The target is a nuclear transport factor 2 family protein from Actinomycetes, possibly one domain of it.

Target sequence: MTPTEPTVRALVDAINAGDRDGFVARLAEDVTMSDDGSDHDPNEWIDREIFGSNGRMAVLSETDGGRGLVARFRNDAWGEMRTRWHFTVEDGKVRHFETGQA

Starting nanobody, numbered sequentially along the chain: QVQLQESGGGLVQAGGSLRLSCAASGSDFSTKIMGWYRQAPGKEREFVAAINPRSDTKYADSVKGRFTISRDNAKNTVYLQMNSLKPEDTAVYYCAVKKGLYMPPDYWGQGTQVTVSS

Backbone model:
Amino acid sequence: MTPTEPTVRALVDAINAGDRDGFVARLAEDVTMSDDGSDHDPNEWIDREIFGSNGRMAVLSETDGGRGLVARFRNDAWGEMRTRWHFTVEDGKVRHFETGQA
Amino acid sequence: QVQLQESGGGLVQAGGSLRLSCAASGSDFSTKIMGWYRQAPGKEREFVAAINPRSDTKYADSVKGRFTISRDNAKNTVYLQMNSLKPEDTAVYYCAVKKGLYMPPDYWGQGTQVTVSS
Repeated sequence: MTPTEPTVRALVDAINAGDRDGFVARLAEDVTMSDDGSDHDPNEWIDREIFGSNGRMAVLSETDGGRGLVARFRNDAWGEMRTRWHFTVEDGKVRHFETGQA
Repeated sequence: QVQLQESGGGLVQAGGSLRLSCAASGSDFSTKIMGWYRQAPGKEREFVAAINPRSDTKYADSVKGRFTISRDNAKNTVYLQMNSLKPEDTAVYYCAVKKGLYMPPDYWGQGTQVTVSS
């Protein structure tokens, strides 16, 4: 499905297009993120898990006006995963996002 | 078909260490996500650790900082180094091949008993 929140929609489209610059354009300068409750550097993380490992995402459901997702995510490192995501969106930019096991 | 054989289990005092090994045969080991699970008596089998082909790792919260998963692709072997063992770590430990980090394993080993005495 297509996410209702426009910023999150742009991020999912960027993932599926392999468009790192498009993804980063939607992040606040001081963006933070976590994966399974552990903090990571967002630029290093997206390169390891998405853009450097052919990450792809299929959105299965959404919550919180499209800021929360359940998605089937896959990459070359970890295979296919059922994941949960939440994006804190301010002024069309993501200030924080988190992901992990759904 | 992949076959998995665990070894290295035994009896150890609390605070001690053990190193488990899992030898894999059959399919291409170097491309597999490998995991360790454990099952205590009367409990469900639970995730312990996973390692992917890049040697990135994930751990259950209960073992973080004490257990280390590693792999040796030349020997088709995955390891679990268990330090600072506690009586609650007592279980049968299973090696597994995973299709994805959060998915149930495709294949299981026979298991090796770890017993931690107080």

All structures and binding outcomes here are computed predictions, not measurements.

## Mutant 1: Y102F

Y102F leads to a large loss of predicted affinity relative to the starting design. The binder's Tyr102, in CDR3, hydrogen-bonds to target Asp36 and rests against target Met81, Gly100 and Gln101. Phenylalanine keeps the ring but lacks the hydroxyl, and the mutant has no reliable placement on the target. The hydrogen bond probably helps anchor the loop.

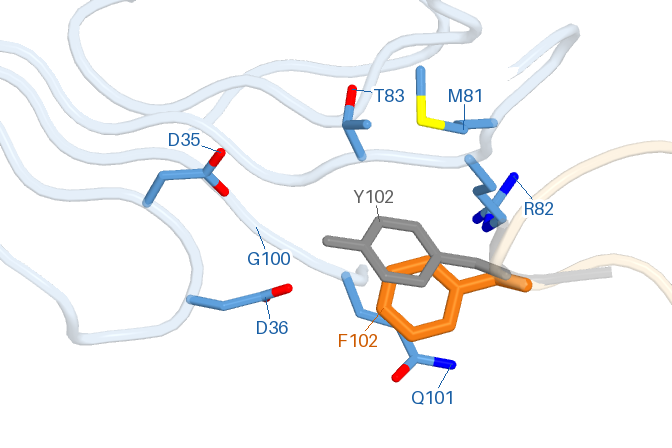
Y102F, overlaid on the earlier pose near target Asp36, Met81 and Gln101, with the old side chain gray, the new one orange and target residues blue. Dashes in these pictures mark polar contacts in a single prediction; the text goes by what most predictions agree on, which may be fewer bonds.

## Mutant 2: L101Y

With L101Y, affinity for the target will probably fall sharply. The binder's Leu101, in CDR3, makes a backbone-to-backbone hydrogen bond with target Trp78 and nestles against Trp78 and Met81. No dependable complex emerges with tyrosine, whose longer, rigid side chain may not fit while the backbones stay paired.

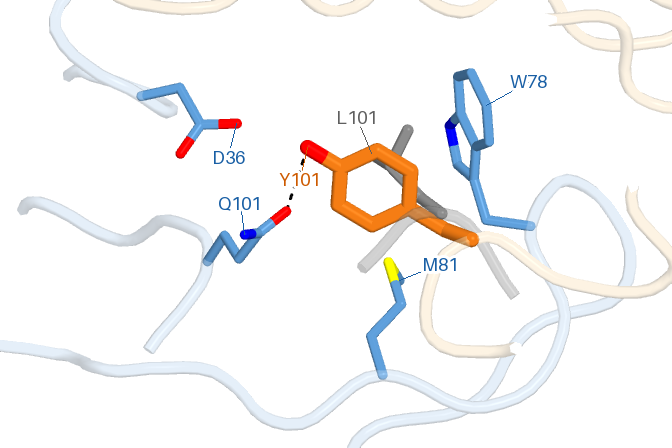
L101Y beside target Asp36, Trp78 and Met81.

## Mutant 3: K58A

As for K58A, the binder is predicted to bind far more weakly. Its Lys58, in CDR2, forms salt bridges with target Asp35 and Asp36 and lies against Trp78. Alanine offers neither the charge nor the long hydrocarbon stem, and the binding mode becomes uncertain. Either loss could be responsible.

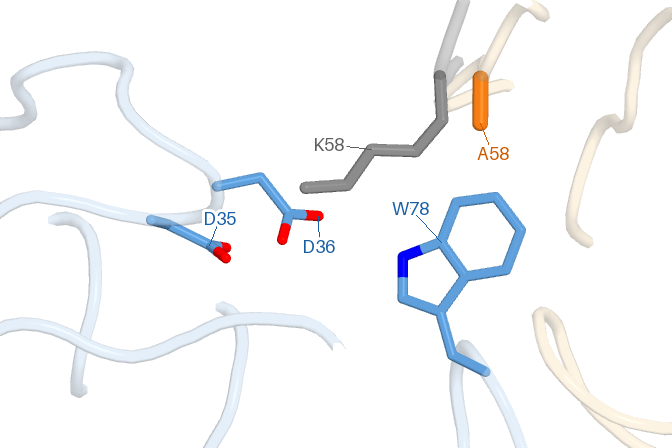
K58A with target Asp35, Asp36 and Trp78.

## Mutant 4: R54K/K99D

R54K/K99D is predicted to be very unfavorable for binding. The binder's Arg54, in CDR2, forms a salt bridge with target Glu49, hydrogen-bonds to the backbone of Arg48 despite their like charges, and touches Ala77. The binder's Lys99, in CDR3, only grazes target Trp78, Gly79 and Glu80.

The mutant finds no convincing pose. Lysine has fewer hydrogen-bond donors than arginine, and aspartate could repel target Glu80, but the two effects cannot be separated.

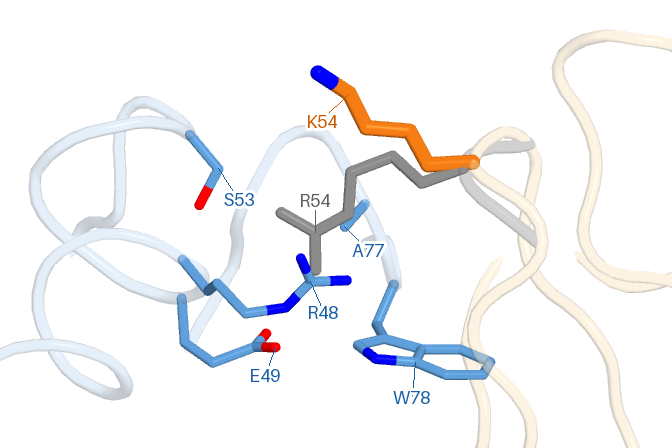
R54K, overlaid on the earlier pose near target Arg48, Glu49 and Ala77.

## Mutant 5: R54F/Y102R

For binding to the target, R54F/Y102R is expected to be highly detrimental. Phenylalanine cannot make the polar contacts of the binder's Arg54. Arginine at 102 could in principle pair with target Asp36, but gives up the ring that lies on Met81. The mutant cannot be placed with confidence, and either mutation may be to blame.

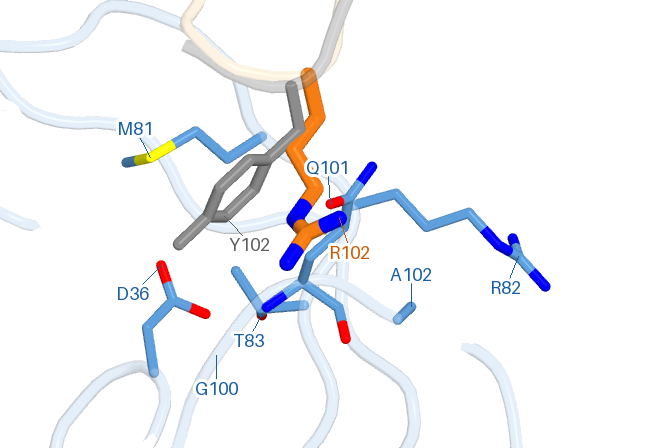
Y102R, overlaid on the earlier pose near target Asp36, Met81 and Gln101.

## Mutant 6: P53G/D56T

P53G/D56T brings a gain in predicted affinity and becomes the best design so far. In the binder's CDR2, Pro53 only brushes target Ala77, and glycine makes no lasting contact. Binder Asp56 has a salt bridge with target Arg48 but also sits near the like-charged Glu49. Threonine gives up both and packs against Arg48 and Trp78.

Nearby, binder Ala50 now meets target Trp78. Binder Arg54 trades its hydrogen bond to target Arg48 and its salt bridge with Glu49 for a hydrogen bond to the Gly52 backbone, and escapes the charge of Arg48. Less repulsion and a more flexible loop could both help, so this mutant credits neither mutation alone.

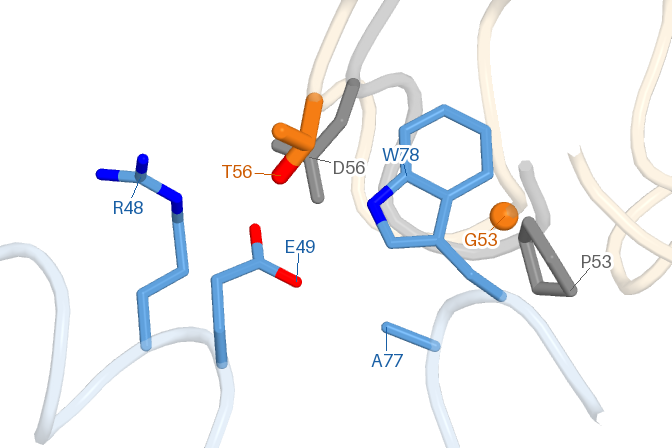
P53G/D56T with target Arg48, Glu49, Ala77 and Trp78.

## Mutant 7: T56I

With T56I, affinity is likely to drop steeply from that of the best design so far. Isoleucine branches like threonine but is larger and has no hydroxyl, and no trustworthy pose results. The spot against target Arg48 and Trp78 may be too tight or too polar for it.

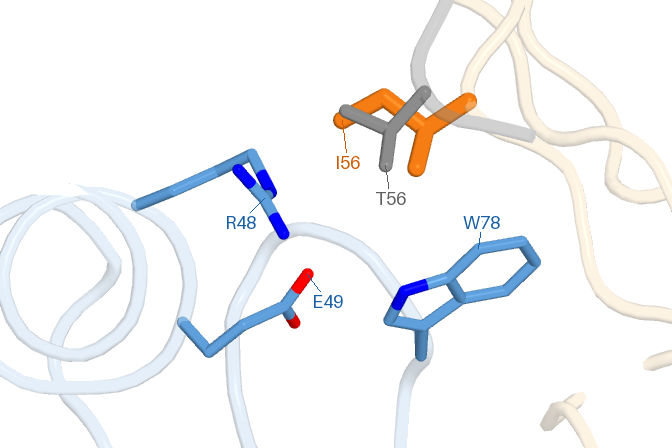
T56I beside target Arg48, Glu49 and Trp78.

## Mutant 8: N52R/T56D

As for N52R/T56D, the binder ends up with much weaker predicted binding. Its Asn52, in CDR2, hydrogen-bonds to the backbone of target Ala77 and sits against Ala77 and Trp78. Arginine may crowd that spot, while aspartate at 56 could again repel target Glu49. The pose is unresolved, as is each mutation's share of the loss.

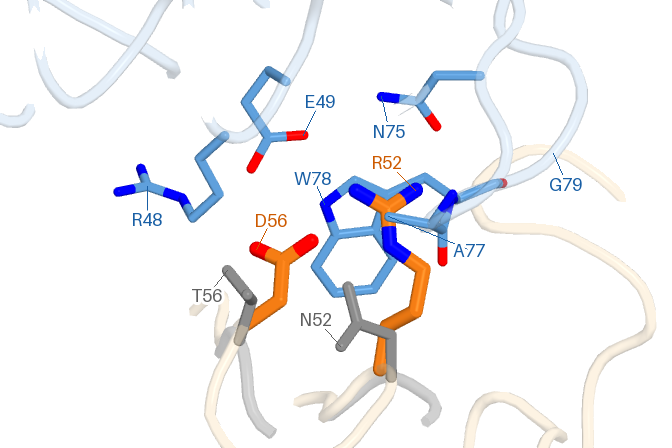
N52R/T56D, overlaid on the earlier pose near target Arg48, Glu49, Ala77 and Trp78.

## Mutant 9: L101Q

L101Q is computed to be strongly unfavorable for binding. Glutamine is close to leucine in size, but brings a polar amide to the hydrophobic surface of target Trp78 and Met81, and the model settles on no clear complex. Together with L101Y, this suggests the position needs a compact, nonpolar side chain.

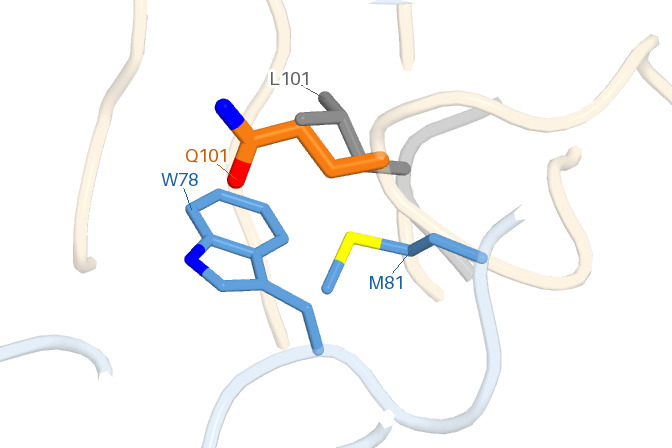
L101Q beside target Trp78 and Met81.

## Mutant 10: Y102F

For binding, Y102F is predicted to be severely detrimental in the P53G/D56T background too. Here the binder's Tyr102 hydrogen-bonds to both target Asp36 and the backbone of target Gln101. Phenylalanine again leaves the pose in doubt, which strengthens the case that the hydroxyl matters.

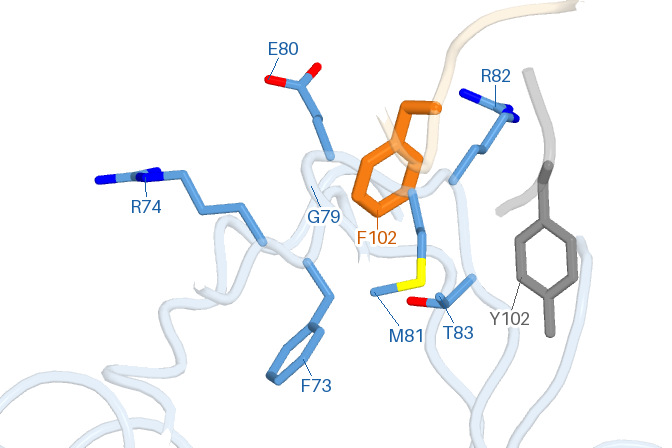
Y102F, overlaid on the earlier pose with target Glu80, Met81, Arg82 and Thr83.

## Mutant 11: G100A

G100A raises predicted affinity and is carried forward. The binder's Gly100, in CDR3, only skims target Trp78 and Glu80, whereas alanine packs against target Gly79. The methyl group probably fills a small gap, and may also stiffen the loop just ahead of binder Leu101 and Tyr102.

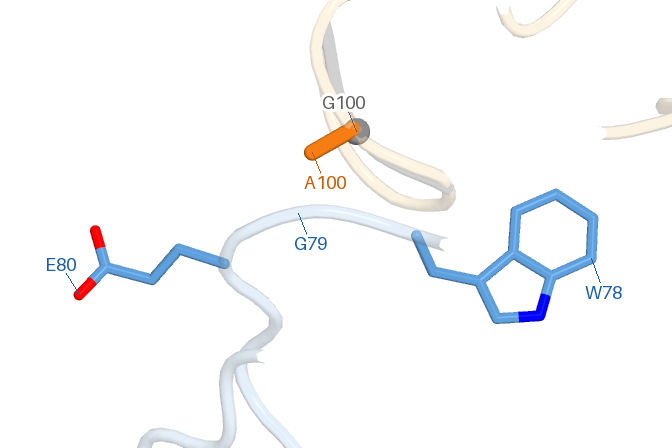
G100A with target Trp78, Gly79 and Glu80.

## Mutant 12: K98L

With K98L, affinity will probably increase, and this mutant becomes the best design so far. Neither lysine nor leucine at this CDR3 position keeps in contact with the target, though binder Ala100 now also reaches target Glu80. The benefit is presumably indirect, perhaps through the shape of the loop.

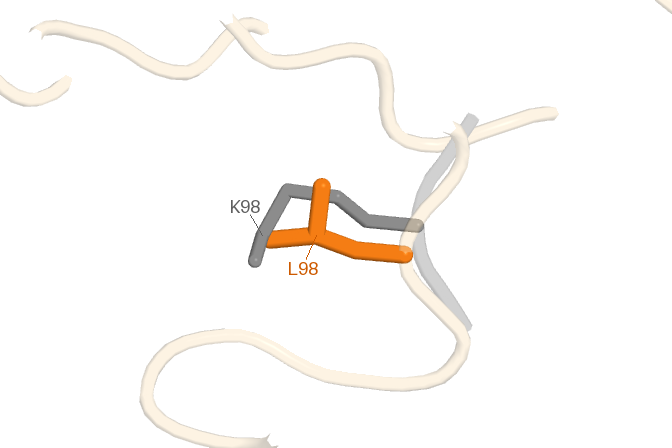
K98L, with no target residue close enough to be drawn.

## Mutant 13: T56D

As for T56D alone, the binder is expected to bind less well. Aspartate keeps the contact with target Trp78 but sits near Glu49, without regaining the salt bridge to Arg48. Binder Arg54 swings from target Gly52 back to the like-charged Arg48. Hydrogen bonds from binder Lys64 to target Ser38 and from binder Tyr102 to the target Gln101 backbone also disappear.

This reversion suggests that threonine contributes to the P53G/D56T gain, plausibly by relieving repulsion.

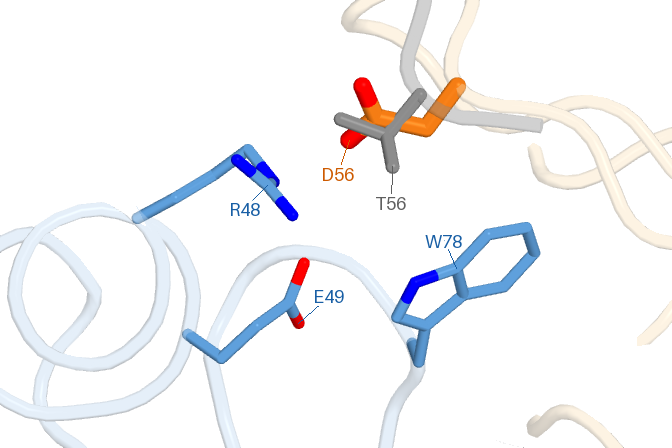
T56D beside target Arg48, Glu49 and Trp78.

## Mutant 14: T56L

T56L is predicted to be very unfavorable for binding. Leucine still packs against target Arg48 and Trp78, but its neighbors shift. Binder Lys58 loses its salt bridge to target Asp36, and binder Arg54 its hydrogen bond to target Gly52. A new hydrogen bond from binder Asn52 to the target Ala77 backbone does not appear to compensate. As with isoleucine, the extra hydrophobic bulk may disturb CDR2.

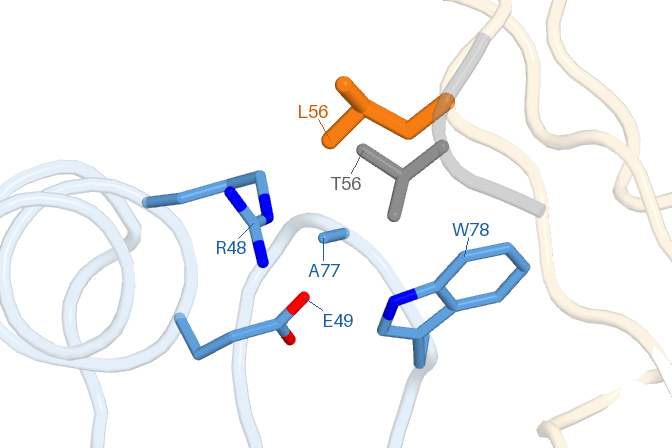
T56L with target Arg48, Glu49, Ala77 and Trp78.

## Mutant 15: L101I

For binding to the target, L101I is modeled as highly detrimental. Isoleucine keeps the backbone hydrogen bond to target Trp78 and the packing with Trp78 and Met81, so its own contacts do not explain the loss.

However, binder Ala100 leaves target Glu80, and binder Tyr102 loses its contact with target Gly100 and its hydrogen bond to target Gln101, although binder Asn52 gains one to target Ala77. Branching next to the backbone may distort CDR3.

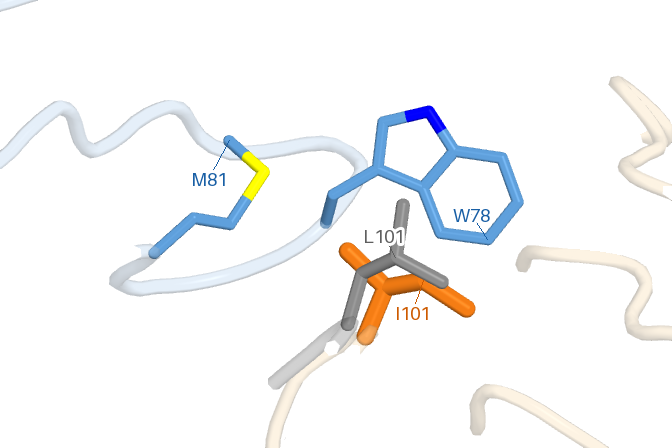
L101I beside target Trp78 and Met81.

## Mutant 16: M103S

M103S gives a gain in predicted affinity and is kept. Methionine and serine at this CDR3 position both make only glancing contact with target Glu80, so the contacts do not account for the gain. A small polar residue may simply suit the edge of the interface better.

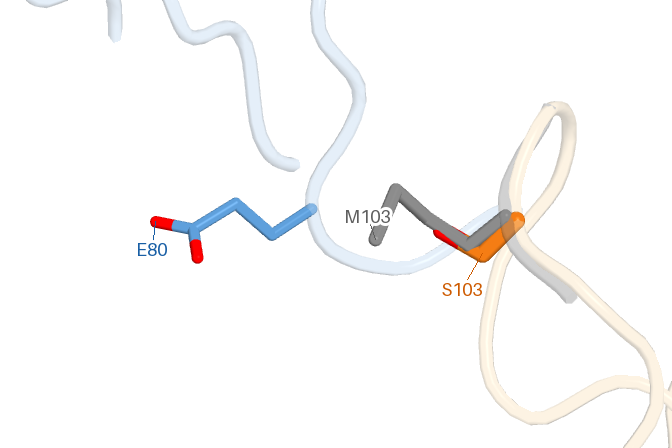
M103S near target Glu80.

## What the target wants

The best design overall carries P53G/D56T/K98L/G100A/M103S. It has a confidently modeled interface and is predicted to bind far better than the start.

Final sequence: QVQLQESGGGLVQAGGSLRLSCAASGSDFSTKIMGWYRQAPGKEREFVAAINGRSTTKYADSVKGRFTISRDNAKNTVYLQMNSLKPEDTAVYYCAVLKALYSPPDYWGQGTQVTVSS

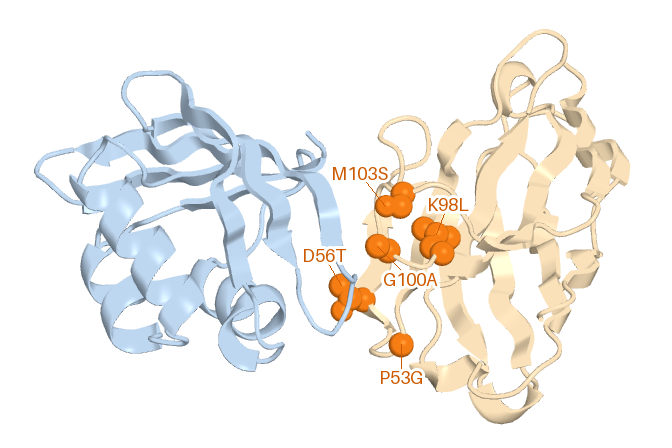
The final complex, with the target pale blue, the binder pale orange and side chains that differ from the start as orange spheres.

The predictions favor a binder that surrounds target Trp78, here with Ile33, Ala50, Asn52, Thr56, Lys58 and Leu101. Binder position 101 prefers leucine, which also covers target Met81, and position 102 prefers tyrosine, whose hydroxyl can reach target Asp36. Position 58 calls for a long, positive side chain facing target Asp35 and Asp36. Framework Lys64 adds hydrogen bonds to target Asp36 and Ser38, though its importance is untested.

Around this core, the models favor small, neutral threonine at binder position 56, alanine at 100, leucine at 98 and serine at 103. Gly53 is never tested alone, and Asn52 and Arg54 are replaced only in double mutants, so their individual worth is uncertain.

The predictions argue against negative charge or hydrophobic bulk at 56, losing the charge and reach of Lys58, removing the Tyr102 hydroxyl, and aromatic, polar or beta-branched replacements for Leu101. Even conservative swaps in the core carry a large predicted cost, while the gains come from its margins.